# A nanobody against a Branchiostoma retinoic acid-binding protein homolog

The target was cellular retinoic acid-binding protein 2-like, from Branchiostoma.

Target sequence: MPFDLAEFNGTWRLSRHENYREFLRKIGIPEECVAGALEVTTEAEVTQEDDVITWTGTTGAQKAVSSFRLGEEFEEEHLGGKKKVMYRWEENSLVSSYQDWDGTGLKVTITRQLQGDTLDLTMTAGDVTCHVQSVRC

Starting nanobody, numbered sequentially along the chain: QVKLQESGGGLVQPGGSLRLSCASSVPLRKLKSTGWYRQAPGKQRELVAGIKRDGKTKYADSVKGRFTISRDDAKNTVFLQMNSLTTEDTAVYYCNAGLPYFEGQLEYWGQGTQVTVSS

Predicted structure:
Amino acid sequence: MPFDLAEFNGTWRLSRHENYREFLRKIGIPEECVAGALEVTTEAEVTQEDDVITWTGTTGAQKAVSSFRLGEEFEEEHLGGKKKVMYRWEENSLVSSYQDWDGTGLKVTITRQLQGDTLDLTMTAGDVTCHVQSVRC
Amino acid sequence: QVKLQESGGGLVQPGGSLRLSCASSVPLRKLKSTGWYRQAPGKQRELVAGIKRDGKTKYADSVKGRFTISRDDAKNTVFLQMNSLTTEDTAVYYCNAGLPYFEGQLEYWGQGTQVTVSS
């Protein structure tokens, strides 16, 4: 069954979260920035050409673009600089894994499950796990 | 609370110069990019200049050769040197910064500083 990444397209507003503040602190989001992350709305544009996926996330004037192949490690721009990441499909989930988020061996994993107009994220940094839900708006 | 505080605006004659400063309460090394936007009365806000963490810059065509963006990480401050000013540069200038995380972005704006070019 082919999967259509275009189902991630849209504007997503964070609607609820559990343990998200602890996760944000664990990955090094400055304390001053935490409150803003709890109320974010982001536009996602996902395209695929052959086996190359391009994900563009936009908030206002700020844009982040990643181009990647599933199962292949690449560098993605994040807090503090570029970070090595690999994306994979696992059943109904798009999973990204960072083996060393901050140079100390901190592992980070983001599991994304799309259910209609609801995007559910399970995010783990070391021993800290959070759950975040966003809704299409 | 994240603060971007602009300073250095004011009244200047055509052909003059101004230097704008944007002080950040968050270390600049944590930010992906910082930059300056401006909005003249009755117009949309437009990019003036941007500088990335790696030092790469970009400029609007209308300011190339006249404006220079720079950063001082020790002072957590981004600067915009504006030379050869014309009345068309009159606008409120805003500092903007982004903090990327995963597939999202956090965006921050300053309150703005007025630049008026008038003879």
């Amino acid at each position: 069954m082919p999967f259509d990444l275009a189902e991630f397209n849209g504007t997503w507003r964070l609607s609820r979260h559990e343990n998200y503040r602890e996760f944000l602190r664990k990955i090094g989001i400055p304390e001053e920035c935490v409150a803003g992350a709890l109320e974010v709305t982001t536009e996602a544009e996902v395209t695929q050409e052959d086996d190359v996926i391009t994900w563009t996330g936009t908030t206002g004037a700020q844009k982040a673009v990643s181009s990647f192949r599933l199962g292949e490690e690449f560098e993605e721009e994040h807090l503090g600089g570029k970070k090595k990441v690999m994306y994979r499909w696992e059943e109904n989930s798009l999973v990204s894994s960072y083996q060393d988020w901050d140079g100390t061996g901190l592992k980070v994993t983001i599991t994304r499950q799309l259910q209609g107009d609801t995007l559910d994220l399970t995010m783990t940094a070391g021993d800290v796990t959070c759950h975040v839900q966003s809704v299409r708006c | 609370q994240v603060k971007l505080q602009e300073s250095g605006g004011g009244l200047v004659q055509p052909g003059g110069s101004l230097r704008l400063s944007c002080a950040s309460s968050v270390p600049l090394r944590k930010l992906k990019s910082t930059g300056w936007y401006r909005q003249a009365p009755g117009k949309q806000r437009e990019l003036v200049a941007g500088i990335k963490r790696d030092g790469k810059t970009k400029y609007a065509d209308s300011v190339k050769g006249r404006f220079t963006i720079s950063r001082d990480d020790a002072k957590n401050t981004v600067f915009l040197q504006m030379n050869s000013l014309t009345t068309e540069d009159t606008a409120v200038y805003y500092c903007n910064a982004g903090l990327p995380y995963f597939e999202g972005q956090l965006e921050y704006w300053g309150q703005g500083t007025q630049v008026t070019v008038s003879s």

All structures and binding outcomes here were predicted by a computer model, and none was measured.

## CDR3 and the target's helices

The first mutant, L106A in the binder's CDR3, underperformed the starting design in silico. L106 had rested against the target's A37 and V40, at the end of a helix. The model could not place the mutant reliably, but alanine was plausibly too short to cover that nonpolar patch. The starting design remained the baseline.

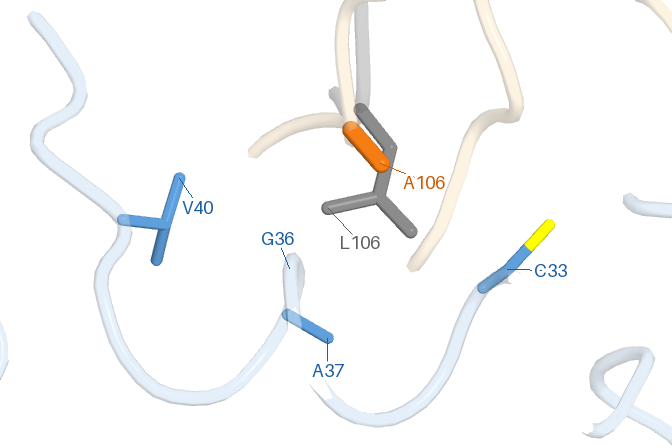
L106A beside target C33, G36, A37 and V40, with the old side chain in gray, the new one in orange and the target's residues in blue. Dashes in these pictures mark polar contacts in a single prediction; a bond that most other predictions lack is treated as absent in the text.

Combining F102H with L106I made the nanobody far less likely to bind, by the model. F102, also in CDR3, had sat among target F23, I27, H78, W101 and I110, with a backbone hydrogen bond to H78. No dependable pose emerged. Polar histidine may have suited this largely hydrophobic pocket poorly, and isoleucine's branching may have fitted badly at 106, but the two effects could not be separated.

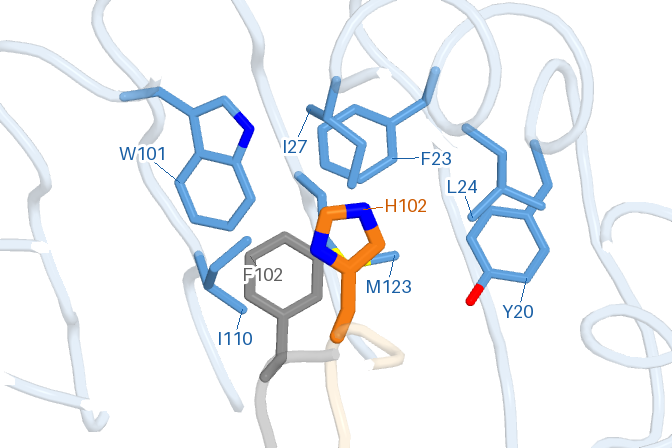
F102H laid onto the baseline's pose, among target F23, I27, W101 and I110.

L106W underperformed by a wide margin in silico and left the binding geometry uncertain. Tryptophan brought a large, rigid ring to the spot where leucine had met target A37 and V40. Since alanine had also fared worse, the site appeared to favor a hydrophobic side chain of intermediate size.

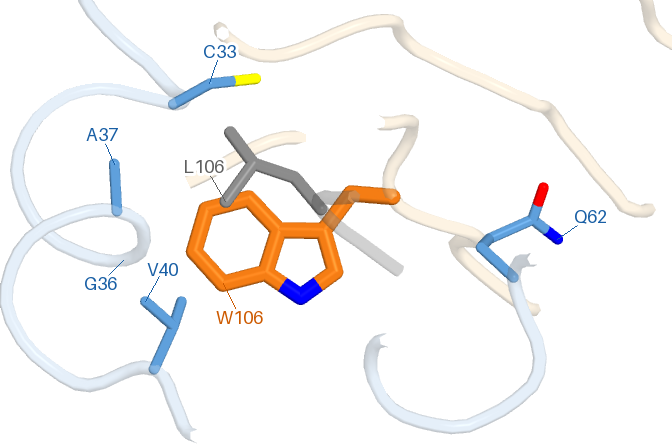
L106W near target C33, G36, A37 and V40.

With F102T alone, the model judged binding much less likely and found no convincing pose. Threonine is small and carries a hydroxyl, so it probably could not replace the phenyl ring's packing against target F23, I27 and W101. None of these edits was kept.

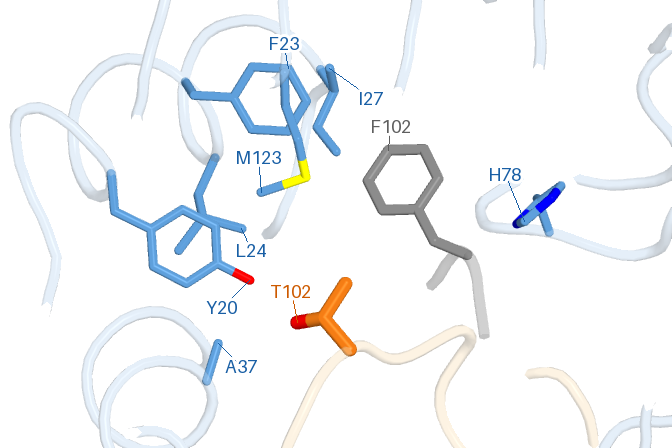
F102T laid onto the baseline's pose, near target F23, I27 and H78.

The CDR3 pair A97I and F102I performed about as well as the baseline in silico and was not adopted. Position 97 only grazed target Q62 with either side chain. I102 still packed against target F23, W101 and I110, though it lost I27 and H78, and neighboring binder residues traded some contacts. An aromatic ring at 102 was thus dispensable, at least alongside A97I.

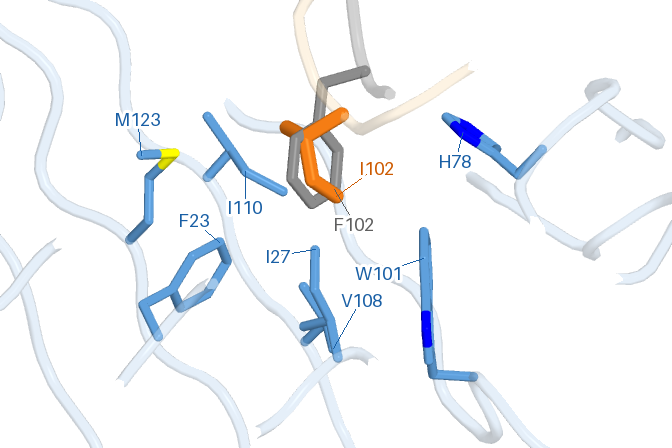
F102I among target F23, W101 and I110.

## CDR3 between the sheet and the helices

G104A made binding more likely, by the model, and became the baseline. The CDR3 glycine had scarcely reached T42 on a target strand, whereas alanine packed against it. The added methyl group may have filled a small gap, and replacing glycine may also have reduced the loop's flexibility.

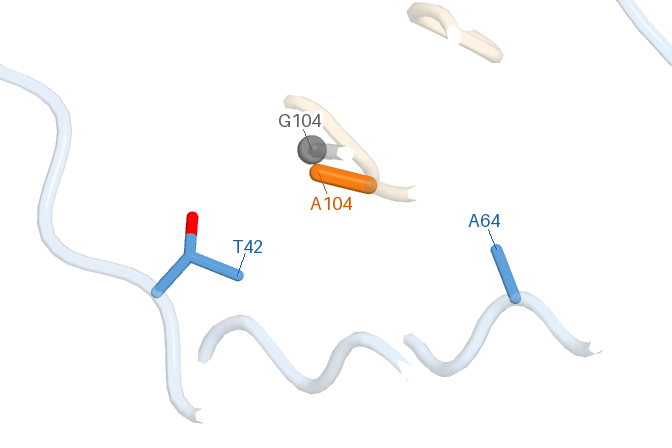
G104A beside target T42 and A64.

On this new baseline, F102L underperformed in silico and was discarded. Phenylalanine had contacted target F23, I27, H78, Y98, W101, V108 and I110, while leucine packed only against I110 and M123 and lost the backbone hydrogen bond to H78. Isoleucine had earlier retained F23 and W101, albeit in a different background, which suggested that shape mattered here as well as hydrophobicity.

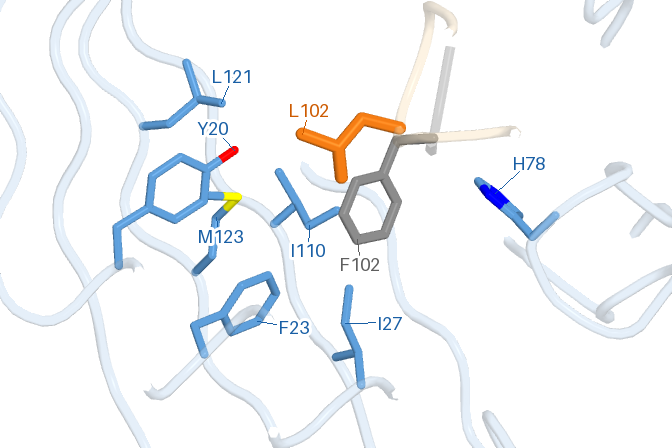
F102L near target F23, H78, I110 and M123.

A mutant carrying V26A in CDR1 and G98S in CDR3 was less likely to bind, according to the model, and was also dropped. V26 had brushed target P30, E32 and C33, and alanine stayed within reach of E32 alone. Serine at 98 packed more closely against target Q62 than glycine had, but binder S33 lost its hydrogen bond to Q62 and binder E107 lost contact with target T59. The cost could have come from either edit.

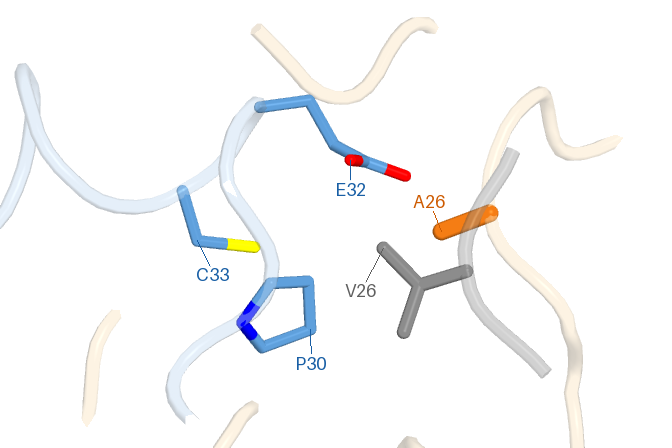
V26A facing target P30, E32 and C33.

A97S together with E107S fell far below the baseline in silico, with no trustworthy pose. A97 had been marginal to the interface, but E107, late in CDR3, had lain along the target's turn from T59 to Q62 and hydrogen-bonded to the A61 backbone. Losing that reach was a plausible cause, although neither edit was tested alone.

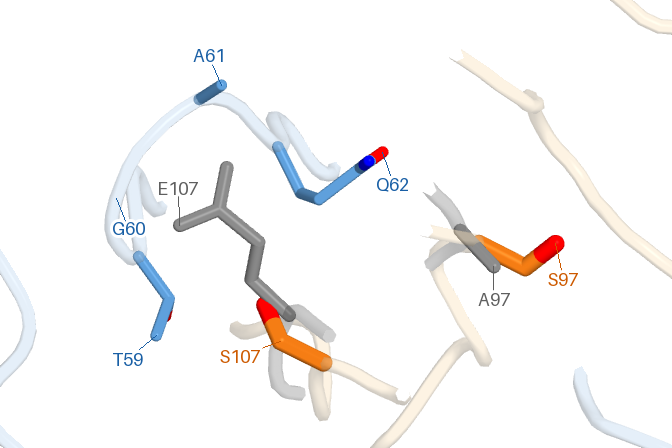
E107S and A97S near target T59, G60, A61 and Q62.

The CDR3 edit Y101F outperformed the baseline in silico and was carried forward. Tyrosine had hydrogen-bonded to target Y20 and packed against Y20 and L24. Phenylalanine instead lay against L24, I29 and A37, a wholly nonpolar surface that probably suited a ring without a hydroxyl. Binder P100 also gained a backbone hydrogen bond with target L79, while the binder's N-terminus lost its backbone bonds to target E32. Giving up a side-chain hydrogen bond was compatible with a better prediction.

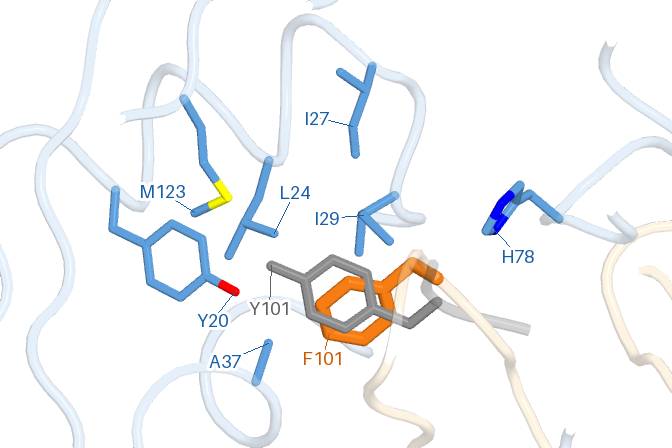
Y101F among target Y20, L24, I29 and A37.

The model rated N96Q with E107M as much less likely to bind and could not settle on a pose, so the baseline stood. N96, at the base of CDR3, had hydrogen-bonded to target Q62, and E107 had bonded to the adjacent A61 backbone. Glutamine lengthened the first side chain and methionine removed the second's polar tip, so either could have disturbed recognition of this turn.

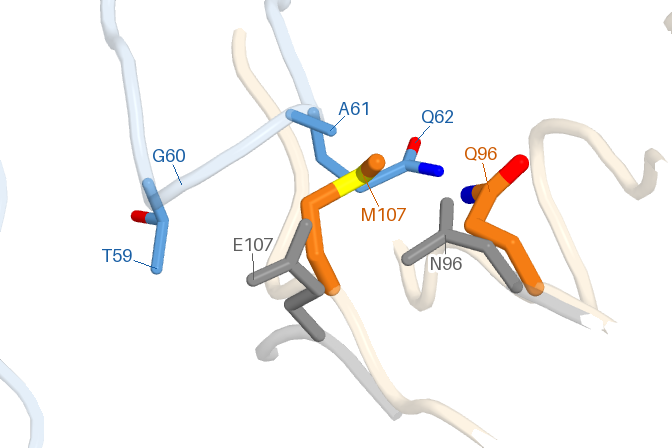
E107M and N96Q laid onto the baseline's pose, beside target T59, G60, A61 and Q62.

Shortening two CDR3 side chains, through L99V and E103D, gave a mutant that underperformed in silico and was set aside. Valine kept leucine's contacts with target C33 and L79 but lost I29. Aspartate preserved both the packing on target W55 and the salt bridge with R112. Binder P100 also lost its backbone bond with target L79. The local changes pointed toward position 99, without isolating it.

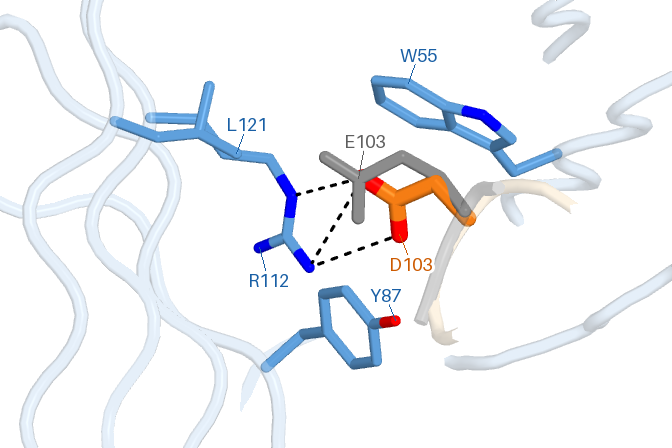
E103D beside target W55 and R112.

## The target's E77–G81 segment

K30V in CDR1 and R53Y in CDR2 together made the nanobody more likely to bind, by the model, and both entered the baseline. K30 had hydrogen-bonded to the target's G28 backbone and touched L79. Valine packed against target P30 and formed a backbone hydrogen bond with G80.

R53 had bonded to the target's L79 backbone, whereas tyrosine lay over E77, G80 and G81 and hydrogen-bonded to E77. Glycines leave the backbone exposed, offering a surface that can suit a flat ring. Binder K32 and K52 also gained salt bridges with target E77, though binder F102 lost its packing on H78. The improvement belonged to the pair.

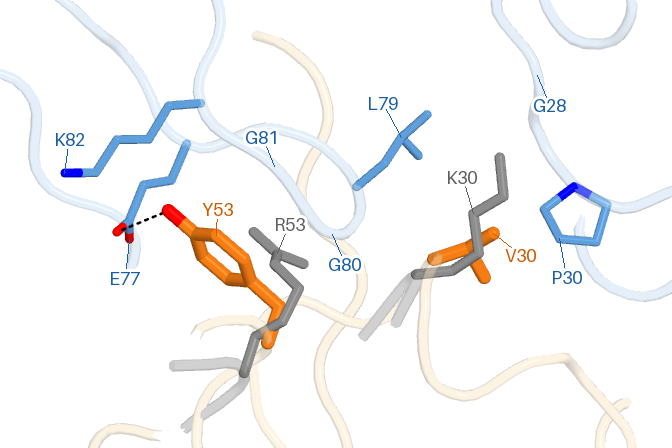
R53Y and K30V near target P30, E77, L79, G80 and G81.

P100Q combined with E103D outperformed that baseline in silico and replaced it. In CDR3, Q100 retained proline's backbone bond with target L79, while its longer, polar side chain reached A64 and hydrogen-bonded to the E77 backbone. D103 gave up the salt bridge with target R112, instead hydrogen-bonding to W55 and packing against G57. Binder F102 regained its packing on H78.

E103D had now appeared in both a worse and a better mutant, so its value was unresolved. The additional contacts of Q100 offered one plausible explanation for the gain.

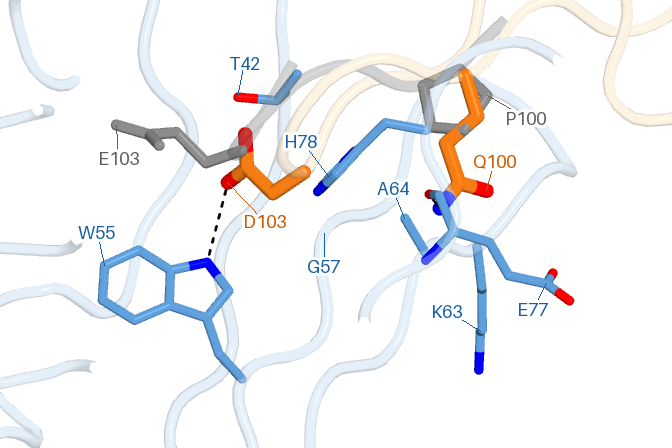
E103D and P100Q among target W55, G57, A64 and E77.

## The target's T59–K63 turn

L31F in CDR1 with Q105N in CDR3 lowered the modelled likelihood of binding, and neither edit was retained. Position 31 stayed at the fringe of the interface, near target G80. Q105 had packed on target Q62 and hydrogen-bonded to the K63 backbone, and the shorter asparagine gave up both for a bond to the G57 backbone. The binder's backbone bond to T59 survived, but E107 lost its hydrogen bond to Q62 as binder S33 and N96 gained theirs. Poorer cover of Q62 from position 105 may have contributed.

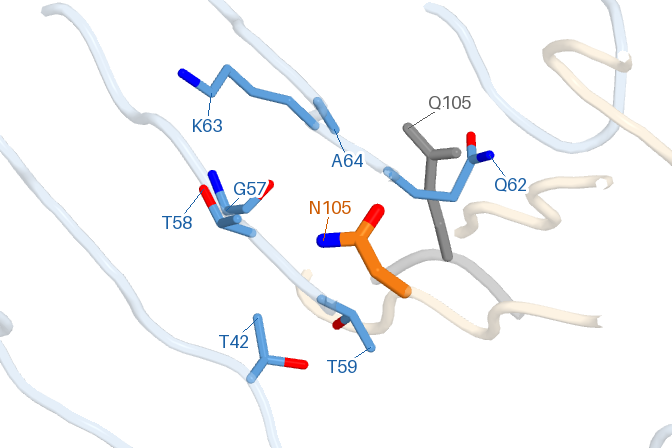
Q105N near target G57, T59, Q62 and K63.

D103E with Q105T left in silico performance essentially unchanged, and the baseline stayed. Restored glutamate packed on target W55 without aspartate's hydrogen bond and without recovering the R112 salt bridge. Threonine lost the bond to target K63 but kept the Q62 packing and the backbone bond to T59. Binder L99 and F101 picked up nonpolar contacts, which may have offset the losses.

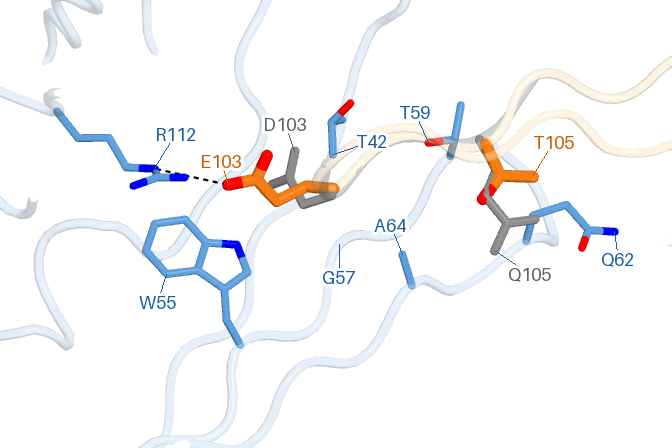
Q105T and D103E near target W55, T59, Q62 and R112.

Q105Y was more likely to bind than the baseline, by the model, and was kept. Tyrosine also lost the hydrogen bond to target K63 while preserving the T59 backbone bond and the Q62 packing. No new contact explained the gain, though a broad ring may have covered Q62 more effectively.

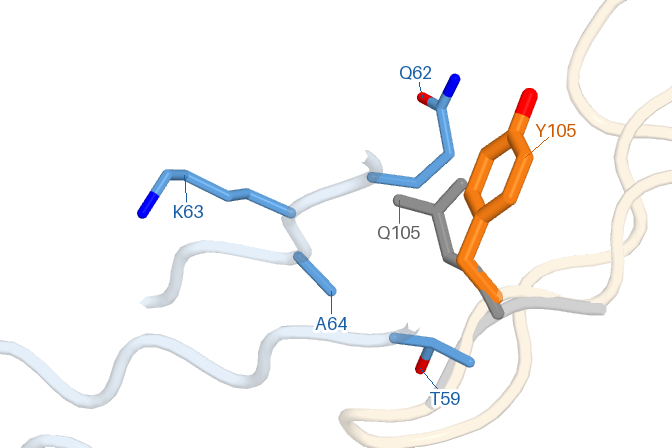
Q105Y beside target T59, Q62, K63 and A64.

## The interface as a whole

The Q105Y mutant was the best design overall. It carried K30V, R53Y, P100Q, Y101F, E103D, G104A and Q105Y, had a confidently predicted interface, and far outperformed the starting nanobody in silico.

Final sequence: QVKLQESGGGLVQPGGSLRLSCASSVPLRVLKSTGWYRQAPGKQRELVAGIKYDGKTKYADSVKGRFTISRDDAKNTVFLQMNSLTTEDTAVYYCNAGLQFFDAYLEYWGQGTQVTVSS

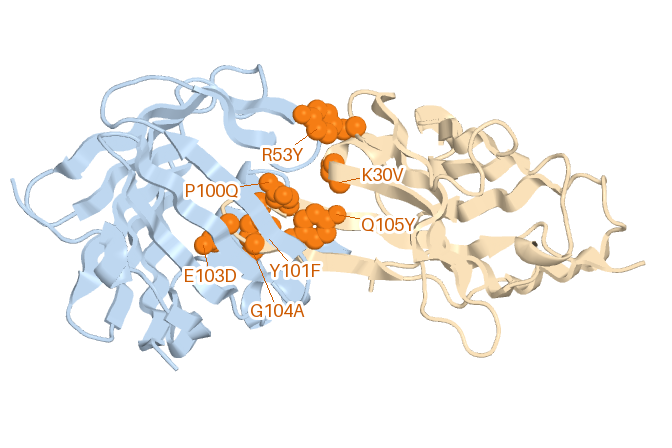
The final complex, with the target in pale blue, the binder in pale orange and side chains that differ from the start as orange spheres.

The predictions favored a hydrophobic CDR3 fitted closely to the target's helices and the neighboring pocket. F102 filled the site around target F23, I27, W101 and I110, and F101 met L24, I29 and A37. L99 covered target I29, C33 and L79, and L106 covered G36, A37 and V40. Alanine was preferred to glycine at 104.

Around that core, the model favored ring packing and well-placed polar groups. Binder Y53, K32, K52 and Q100 converged on target E77, with V30 bonding to the nearby G80 backbone, although the edits in this region were tested only in pairs. Y105 and E107 held the turn at target Q62. At 103, either acidic residue appeared workable, and a salt bridge with target R112 was not required.

The clearest changes to avoid, by the model, were threonine or leucine at 102 and alanine or tryptophan at 106. Paired edits also argued for caution in putting histidine at 102, shortening L99 or Q105, or replacing E107.